Mutations in a minibinder against a glutathione-specific gamma-glutamylcyclotransferase

The starting design was a 63-residue helical minibinder, modelled against glutathione-specific gamma-glutamylcyclotransferase from Rhodobacterales. All structures and binding calls here came from prediction, not measurement.

Target sequence: MSNQFVFGYGSLVNTSSHNFDDVSNARLVGWRRVWQRTNLRNFSFLSVHKSDDFSIDGVIARVPDGHWNRLDEREAGYDRIIGSTMVEHTSPRADTISFYQIPDHNLDSIKKCPILLSYLDVVLMGFLQRFGEQGFSNFFETTDQWECSIFYDRNNPRYPRAQKYESSFYSAVDNAIIDSEITLCR

Starting binder: LEEYLSKLSKESAIEMMEEMEKNFPVVKALLGQKEGAEEFTKEEKIDFLRENGLVEVLFIPII

Predicted structure:
């Protein structure tokens, strides 16, 4: 029986944000994360683009065979790419691995759409928990297009899976944003 | 976005709305504040989100 997995590079890394089964650490070889905008959404979200000399941390999680259509619909504006040979992992159950990328024809490079800070917090907590402080730092180093800026929304989150974290974590995120010279808007 | 909403299967729409109400505090709060929203059909809930500029909540990536 073939088991199909999805590679996640954003909020899927944070297991508190979802109910997927069989989650394990993985790497996507030859790619980088990138903040991208589509005309479907008022905010920037993560995608990936090819970058032969780089790899990005993430996770794989099991997708039941009959559920790909539903996941594809949820990931509207992305294309699904079969990437089994590009994903390094140790799962004995992952027969086929796919990941999602926003195709060029869905990009809206004219529209300025910020990154939600409440979304970034959830993603970064996932990287911190699964990959430690180095994983937290590597997220910034392997993610492109930060010029879209970050919108402060911690007090009134616009991201529906927003979670509350300790002030020490929020300070670590804020310091990383400053150190990376990323624009934070209120 | 309307193109994707029109193509959304009925089964997927029901599941996404159920997850929305369960897992999305902002949407749950807005629907809970709307008088009579507990009686909304799936289509009425989507229309309510559209009127409030929140239909993109249905398509927030989970990857």
């Amino acid at each position: 029986m073939s088991n199909q997995f999805v590679f996640g590079y954003g909020s899927l890394v944070n297991t508190s944000s979802h109910n997927f089964d069989d989650v394990s650490n993985a790497r996507l070889v030859g790619w980088r994360r990138v903040w991208q905008r589509t005309n479907l959404r008022n905010f920037s979200f993560l995608s990936v683009h090819k970058s032969d000399d780089f790899s990005i941390d993430g996770v794989i999680a099991r997708v039941p065979d009959g559920h790909w259509n539903r996941l594809d619909e949820r990931e509207a504006g992305y294309d699904r790419i079969i990437g089994s040979t590009m994903v390094e992992h140790t799962s004995p159950r992952a027969d086929t691995i796919s990941f999602y990328q926003i195709p060029d024809h869905n990009l809206d490079s004219i529209k300025k759409c910020p990154i939600l800070l409440s979304y970034l917090d959830v993603v970064l907590m996932g990287f911190l928990q699964r990959f430690g402080e180095q994983g937290f730092s590597n997220f910034f180093e392997t993610t492109d297009q930060w010029e879209c800026s970050i919108f402060y929304d911690r007090n009134n989150p616009r991201y529906p899976r927003a979670q509350k974290y300790e002030s020490s974590f929020y300070s670590a995120v804020d310091n990383a944003i400053i150190d990376s010279e990323i624009t934070l808007c209120r | 976005l309307e193109e994707y909403l029109s193509k959304l299967s009925k089964e997927s729409a029901i599941e996404m709305m159920e997850e929305m109400e369960k897992n999305f505090p902002v949407v749950k709060a807005l629907l809970g504040q709307k008088e009579g929203a507990e009686e909304f059909t799936k289509e009425e809930k989507i229309d309510f989100l559209r009127e409030n500029g929140l239909v993109e909540v249905l398509f927030i990536p989970i990857i």

The binder's C-terminal tail, Phe59 to Ile63, lay in a site lined by target Tyr9, Phe20, Phe45, Tyr78 and Tyr100, and its backbone hydrogen-bonded to target residues including Tyr9, Gly10 and Leu12. The binder's second helix ran beside target Arg70, Glu73 and Arg74, while its N-terminus rested on target Leu40. Each candidate was built from and compared with the reference, the best design up to that point.

1. K45L+I62L rendered the binder far more potent in the prediction. Binder position 45, in the fourth helix, made no lasting target contact before or after. In the tail, Leu62 stayed against target Phe20, Arg74 and Arg161, left Leu71 and added a backbone hydrogen bond to Ser11. Binder Met20, Asn23 and Glu56 also gained contacts. Leucine's different branching may have seated the tail better, though neither mutation was tested alone. Both were carried forward.

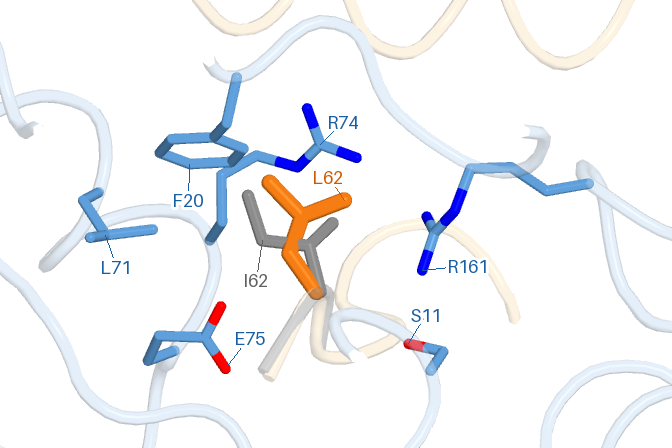
I62L with target Ser11, Phe20, Arg74 and Arg161, showing the old side chain in gray, the new in orange and target residues in blue. In every panel, a dashed line is a polar contact in that particular model; the discussion ignores those that don't recur across predictions.

2. Carrying N23Y+E35D, the binder was greatly impaired in predicted binding. In a binder loop, Asn23 had hydrogen-bonded to the backbone of target Pro160 and Ala162. Tyr23 kept the Ala162 bond and leaned against Pro157, Pro160 and Ala162. Binder position 35 stayed off the interface, and Glu56 left target Phe43. These modest shifts did not explain so large a drop. The reference stood.

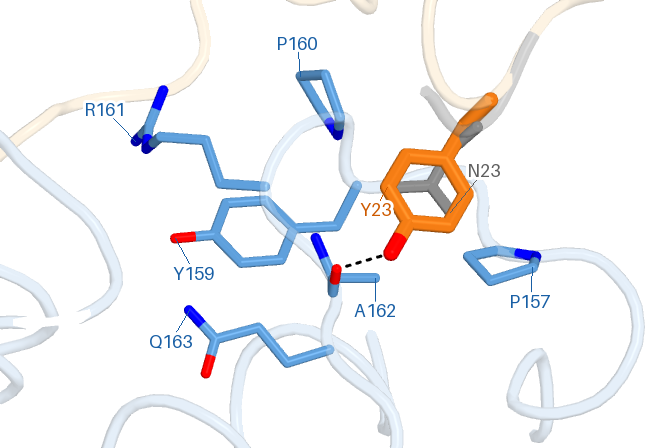
N23Y beside target Pro157, Pro160 and Ala162.

3. The computed verdict on E15K+L62F+I63M was reduced binding. Binder Lys15 lost the salt bridge that glutamate had made with target Arg70, as expected when like charges meet. Phe62 kept leucine's contacts and reached target His18. At the tail's tip, Met63 gave up target Tyr78 and traded a backbone bond with Tyr9 for one with Ser11. Either the charge reversal or the altered tail could have been responsible, and none of the mutations was kept.

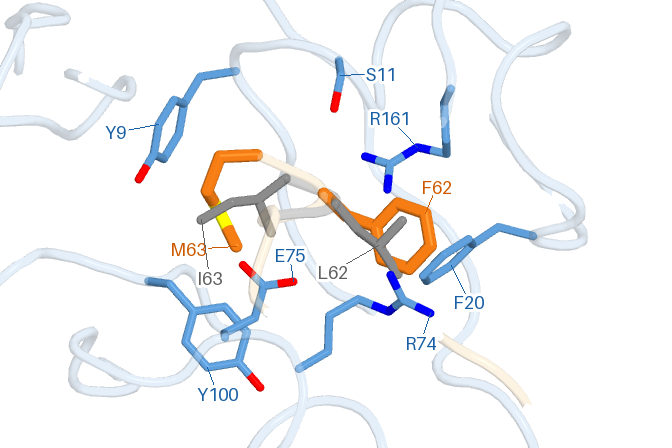
I63M and L62F among target Tyr9, Phe20, Glu75 and Tyr100.

4. For N23D+V57I+L62F, the predicted binding call was much weaker than the reference. Binder Asp23 lost asparagine's hydrogen bonds, plausibly because a carboxylate cannot donate to backbone carbonyls. In the fifth helix, Ile57 only grazed target Arg158 and Pro160, where valine had nestled, and binder Phe24 also left Pro160. Phe62 retained the tail's contacts, so the visible damage lay along the target's proline-rich loop. The candidate was dropped.

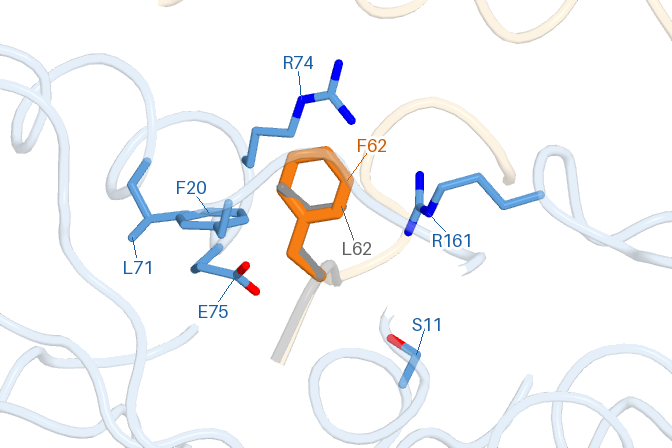
L62F near target Phe20, Leu71, Arg74 and Arg161.

5. The predicted change in binding for L1W+E56N+I63M was a large decrease. Binder Trp1 stayed on target Leu40 and added a hydrogen bond to its backbone. In the fifth helix, Glu56 had engaged target Asn42 and Phe43 and formed a salt bridge with Arg158, whereas the shorter, neutral Asn56 merely brushed Asn42. Met63 reached target Val6 but again lost Tyr78 and the Tyr9 backbone bond. The losses apparently outweighed the gains, and the reference was retained.

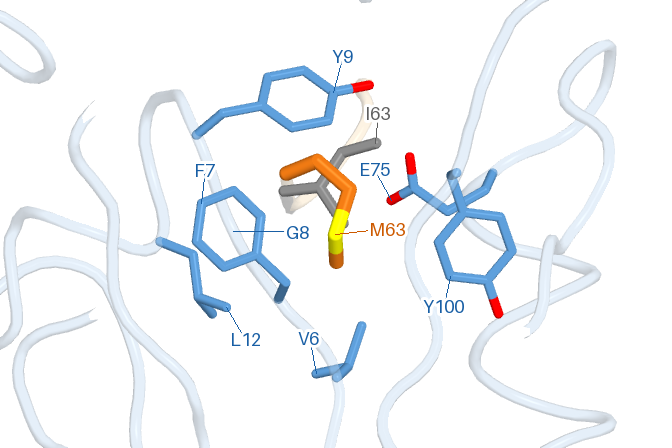
I63M among target Val6, Tyr9, Glu75 and Tyr100.

6. With N23D+L62N, predicted affinity fell sharply. Binder Asp23 again made no hydrogen bond to the target loop. Asn62 found polar partners in target Ser11 and Ser17 but lost Phe20, Arg74 and the backbone bond with Leu12. A small amide was probably a poor substitute for a hydrophobic side chain there, though Asp23 may have shared the cost. Neither was kept.

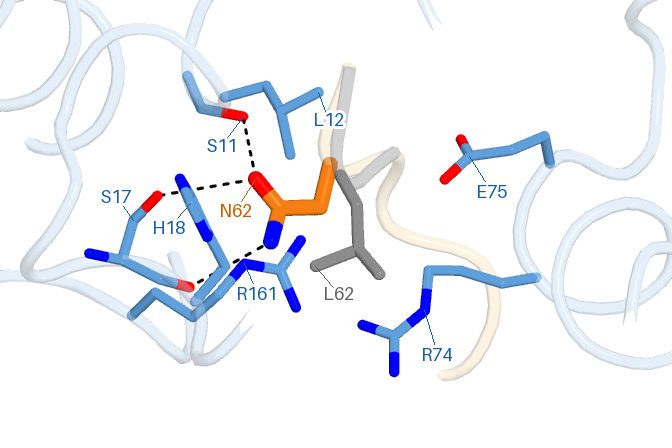
L62N beside target Ser11, Leu12 and Ser17.

7. L1W+E19N+N23E left the binder far less potent in the model. Binder Glu19, in the second helix, had formed salt bridges with target Arg74 and Arg161, and neutral Asn19 formed neither. Glu23, like aspartate, lacked the hydrogen bonds to the target backbone. Trp1 gained contact with target Arg41, which apparently did not compensate. The reference was unchanged.

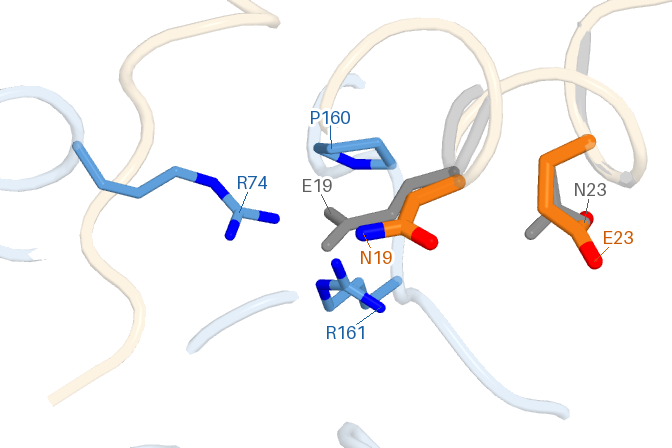
N23E and E19N near target Arg74, Pro160 and Arg161, with the old binder laid onto the new pose.

8. Carrying Y4Q+S12T+I63T, the binder was about level with the reference in predicted binding. In the first helix, Gln4 kept target Leu40 but lost Ala76 and Gly77. Binder Thr12 preserved the hydrogen bond to target Glu73 and added packing with it and Arg74. Thr63, beta-branched like isoleucine, kept the backbone bonds to target Tyr9 and Gly10 and hydrogen-bonded to Glu75, but lost some aromatic contact. Binder Leu8 and Glu15 also disengaged. Gains and losses may have cancelled, and the reference stayed.

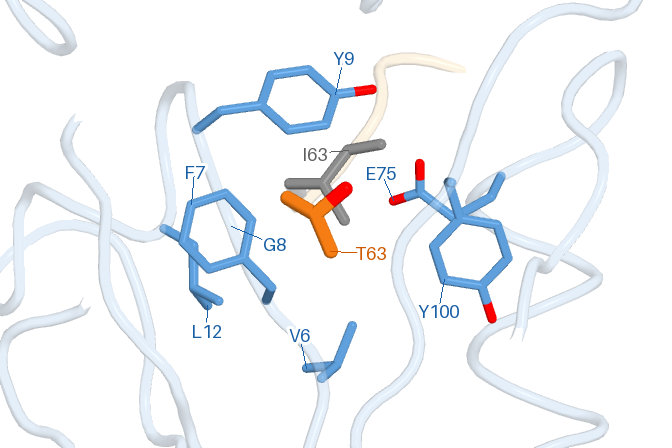
I63T among target Tyr9, Glu75 and Tyr100.

9. The computed verdict on N23Y+L30F+E56K was improved binding. Binder Tyr23 again lay along target Pro157, Pro160 and Ala162, a surface suited to a flat ring, and hydrogen-bonded to the Ala162 backbone. Phe30, in the third helix, stayed off the interface. Lys56 gave up target Arg158 and Phe43, instead bonding to the Asn39 backbone and lying along Leu40, Arg41 and Asn42. Since N23Y had also appeared in candidate 2, its accompanying mutations evidently mattered. All three entered the reference.

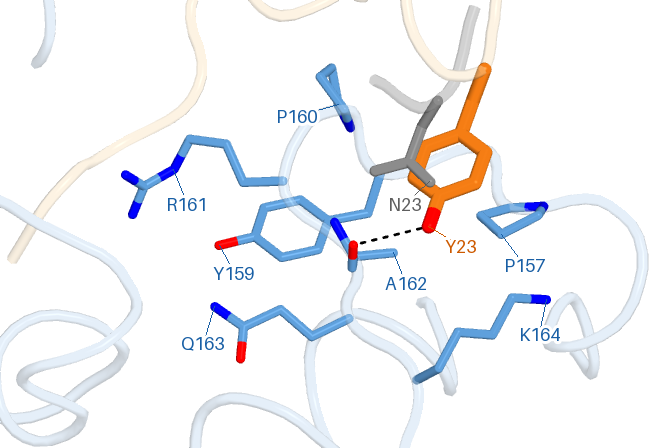
N23Y alongside target Pro157, Pro160 and Ala162.

10. For F24I+V57K+L62V, the predicted call was greatly weakened binding. Binder Ile24 lost phenylalanine's contact with target Arg158, and charged Lys57 lost valine's contact with Pro160. The smaller Val62 kept its backbone bonds but no longer reached target Leu71, which leucine touched in this reference. Binder Tyr23 also left Pro157 and Ala162, suggesting that the whole patch facing that loop had loosened. The candidate was set aside.

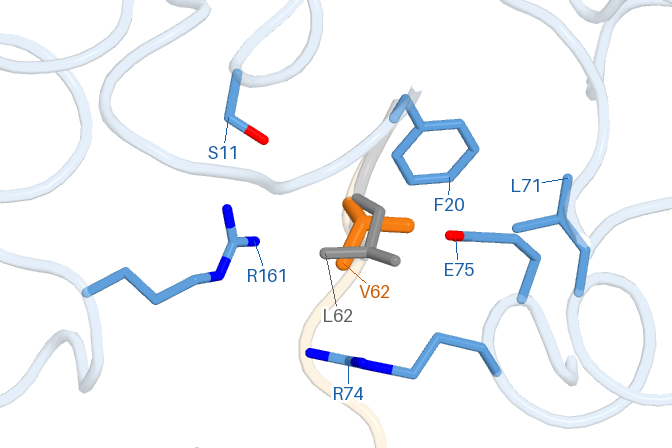
L62V among target Phe20, Leu71, Arg74 and Arg161.

11. E11I+M20L brought a large decrease in predicted binding. In the reference's second helix, Glu11 had formed a salt bridge with target Arg70, and Met20 had touched target Pro160. Isoleucine cannot pair with a charge, and leucine has less reach than methionine. The model could not place this binder reliably, however, so these explanations remained conjecture. Neither mutation was kept.

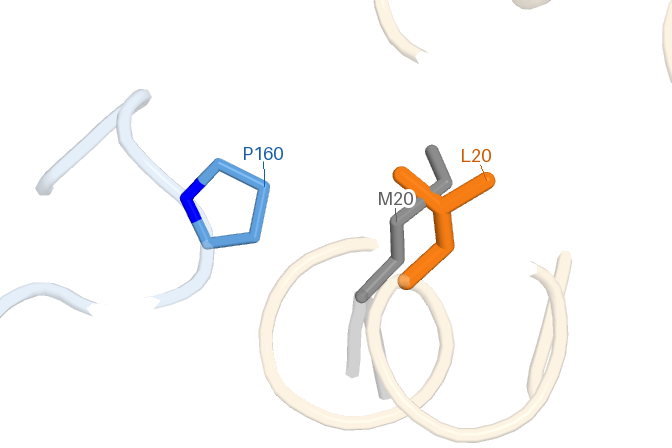
M20L near target Pro160.

12. With L1F+L8E, predicted affinity dropped steeply. Binder Leu1 had rested on target Leu40, and Leu8 against Glu73. A glutamate at position 8 might have been repelled by that acid, but the pose was too uncertain to show this or to judge Phe1. The reference was retained.

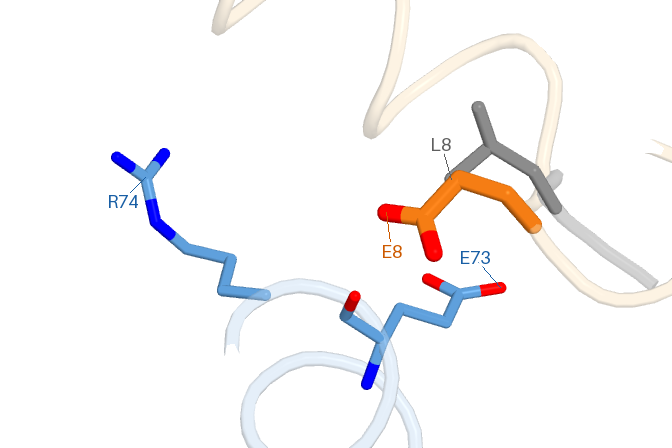
L8E near target Glu73 and Arg74, with the variant laid onto the earlier design's pose.

13. Y23W+F59W made the binder far less potent by prediction. Binder Tyr23 had fitted the proline-rich loop, while Phe59, at the base of the tail, had touched target Ala76 and bonded through its backbone to Arg41. The larger indoles may have crowded these sites, but no dependable pose emerged. Both were discarded.

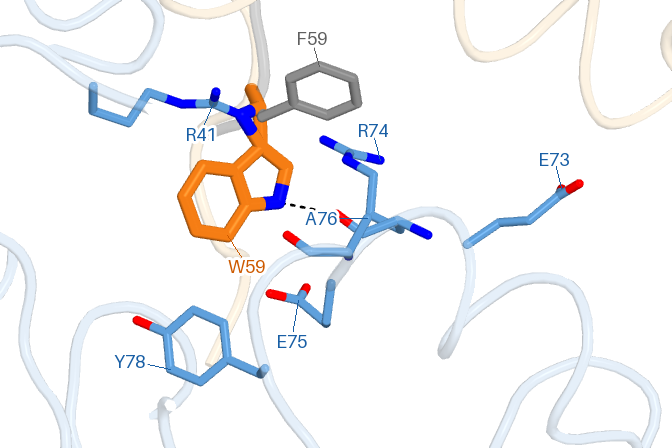
F59W near target Arg41 and Ala76.

14. Carrying F24T+K56P+I60L, the binder was severely impaired in modelled binding. Binder Phe24 had contacted target Arg158, Lys56 the Asn39 to Asn42 stretch, and Ile60 both Tyr159 and Pro160. Threonine offers less packing surface, and proline could have distorted the fifth helix. The binder's placement was unresolved, so the cause was too. The reference stood.

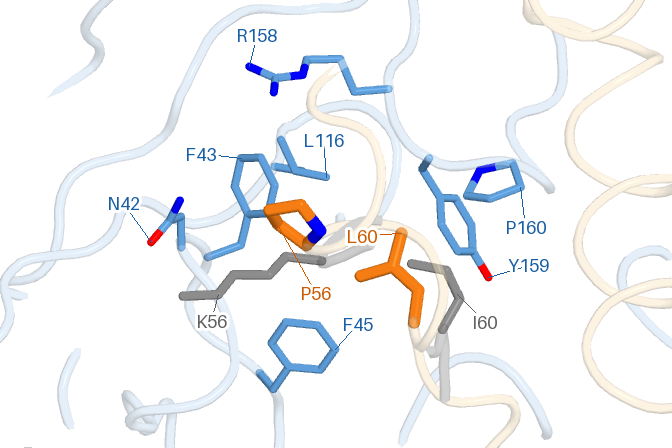
I60L and K56P near target Asn42, Tyr159 and Pro160.

15. The computed verdict on Y23M+K56L+F59L was much reduced binding. Binder Met23 still touched both target prolines but lost Ala162, having no side-chain donor for its backbone. Leu56 kept only target Asn42 and lost lysine's bond to Asn39. Leu59 shifted from target Ala76 to Leu40 and Arg41, while binder Leu1 and Tyr4 left Leu40. Hydrophobic contact alone seemed not to replace the lost hydrogen bonds, and the candidate was dropped.

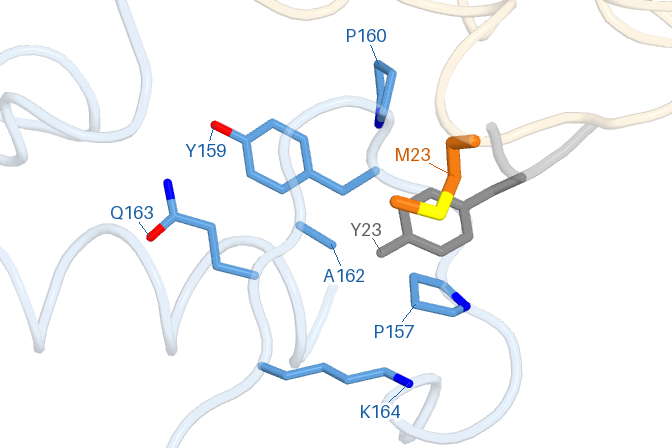
Y23M beside target Pro157, Pro160 and Ala162.

The best design was candidate 9, carrying N23Y+L30F+K45L+E56K+I62L. Its modelled interface was confident, and its predicted binding was far better than the starting design's.

Final binder: LEEYLSKLSKESAIEMMEEMEKYFPVVKAFLGQKEGAEEFTKEELIDFLRENGLVKVLFIPLI

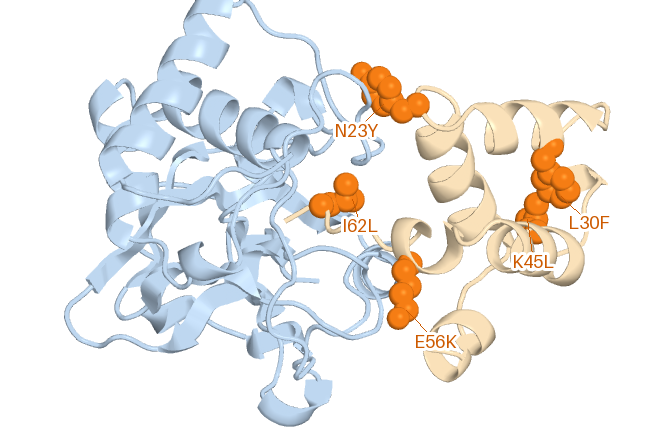
The final complex, with the target pale blue, the binder pale orange and side chains differing from the start as orange spheres.

Because mutations came in groups, the preferences at single positions were inferences. The predictions favored a tail whose backbone bonded to target Tyr9, Gly10, Ser11, Leu12 and Glu75. Leucine suited binder position 62, against target Phe20, and beta-branched isoleucine suited 63, with threonine apparently tolerated. Phe59, Ile60 and Pro61 completed this anchor.

Around it, the predictions favored glutamates at binder positions 11, 15 and 19, facing target Arg70 and Arg74, and a small hydroxyl side chain at 12 for Glu73. The target's proline-rich loop suited a hydrogen-bond donor, asparagine or tyrosine, at binder position 23, supported by hydrophobic Met20, Phe24 and Val57. Position 56 did best with a long polar side chain, lysine in the final design.

The changes to avoid, each seen only in candidates predicted to bind worse, were acids at binder positions 8 or 23, removal of the glutamates facing the arginines, tryptophan at 1, 23 or 59, proline at 56, methionine at 63, and phenylalanine, valine or asparagine at 62.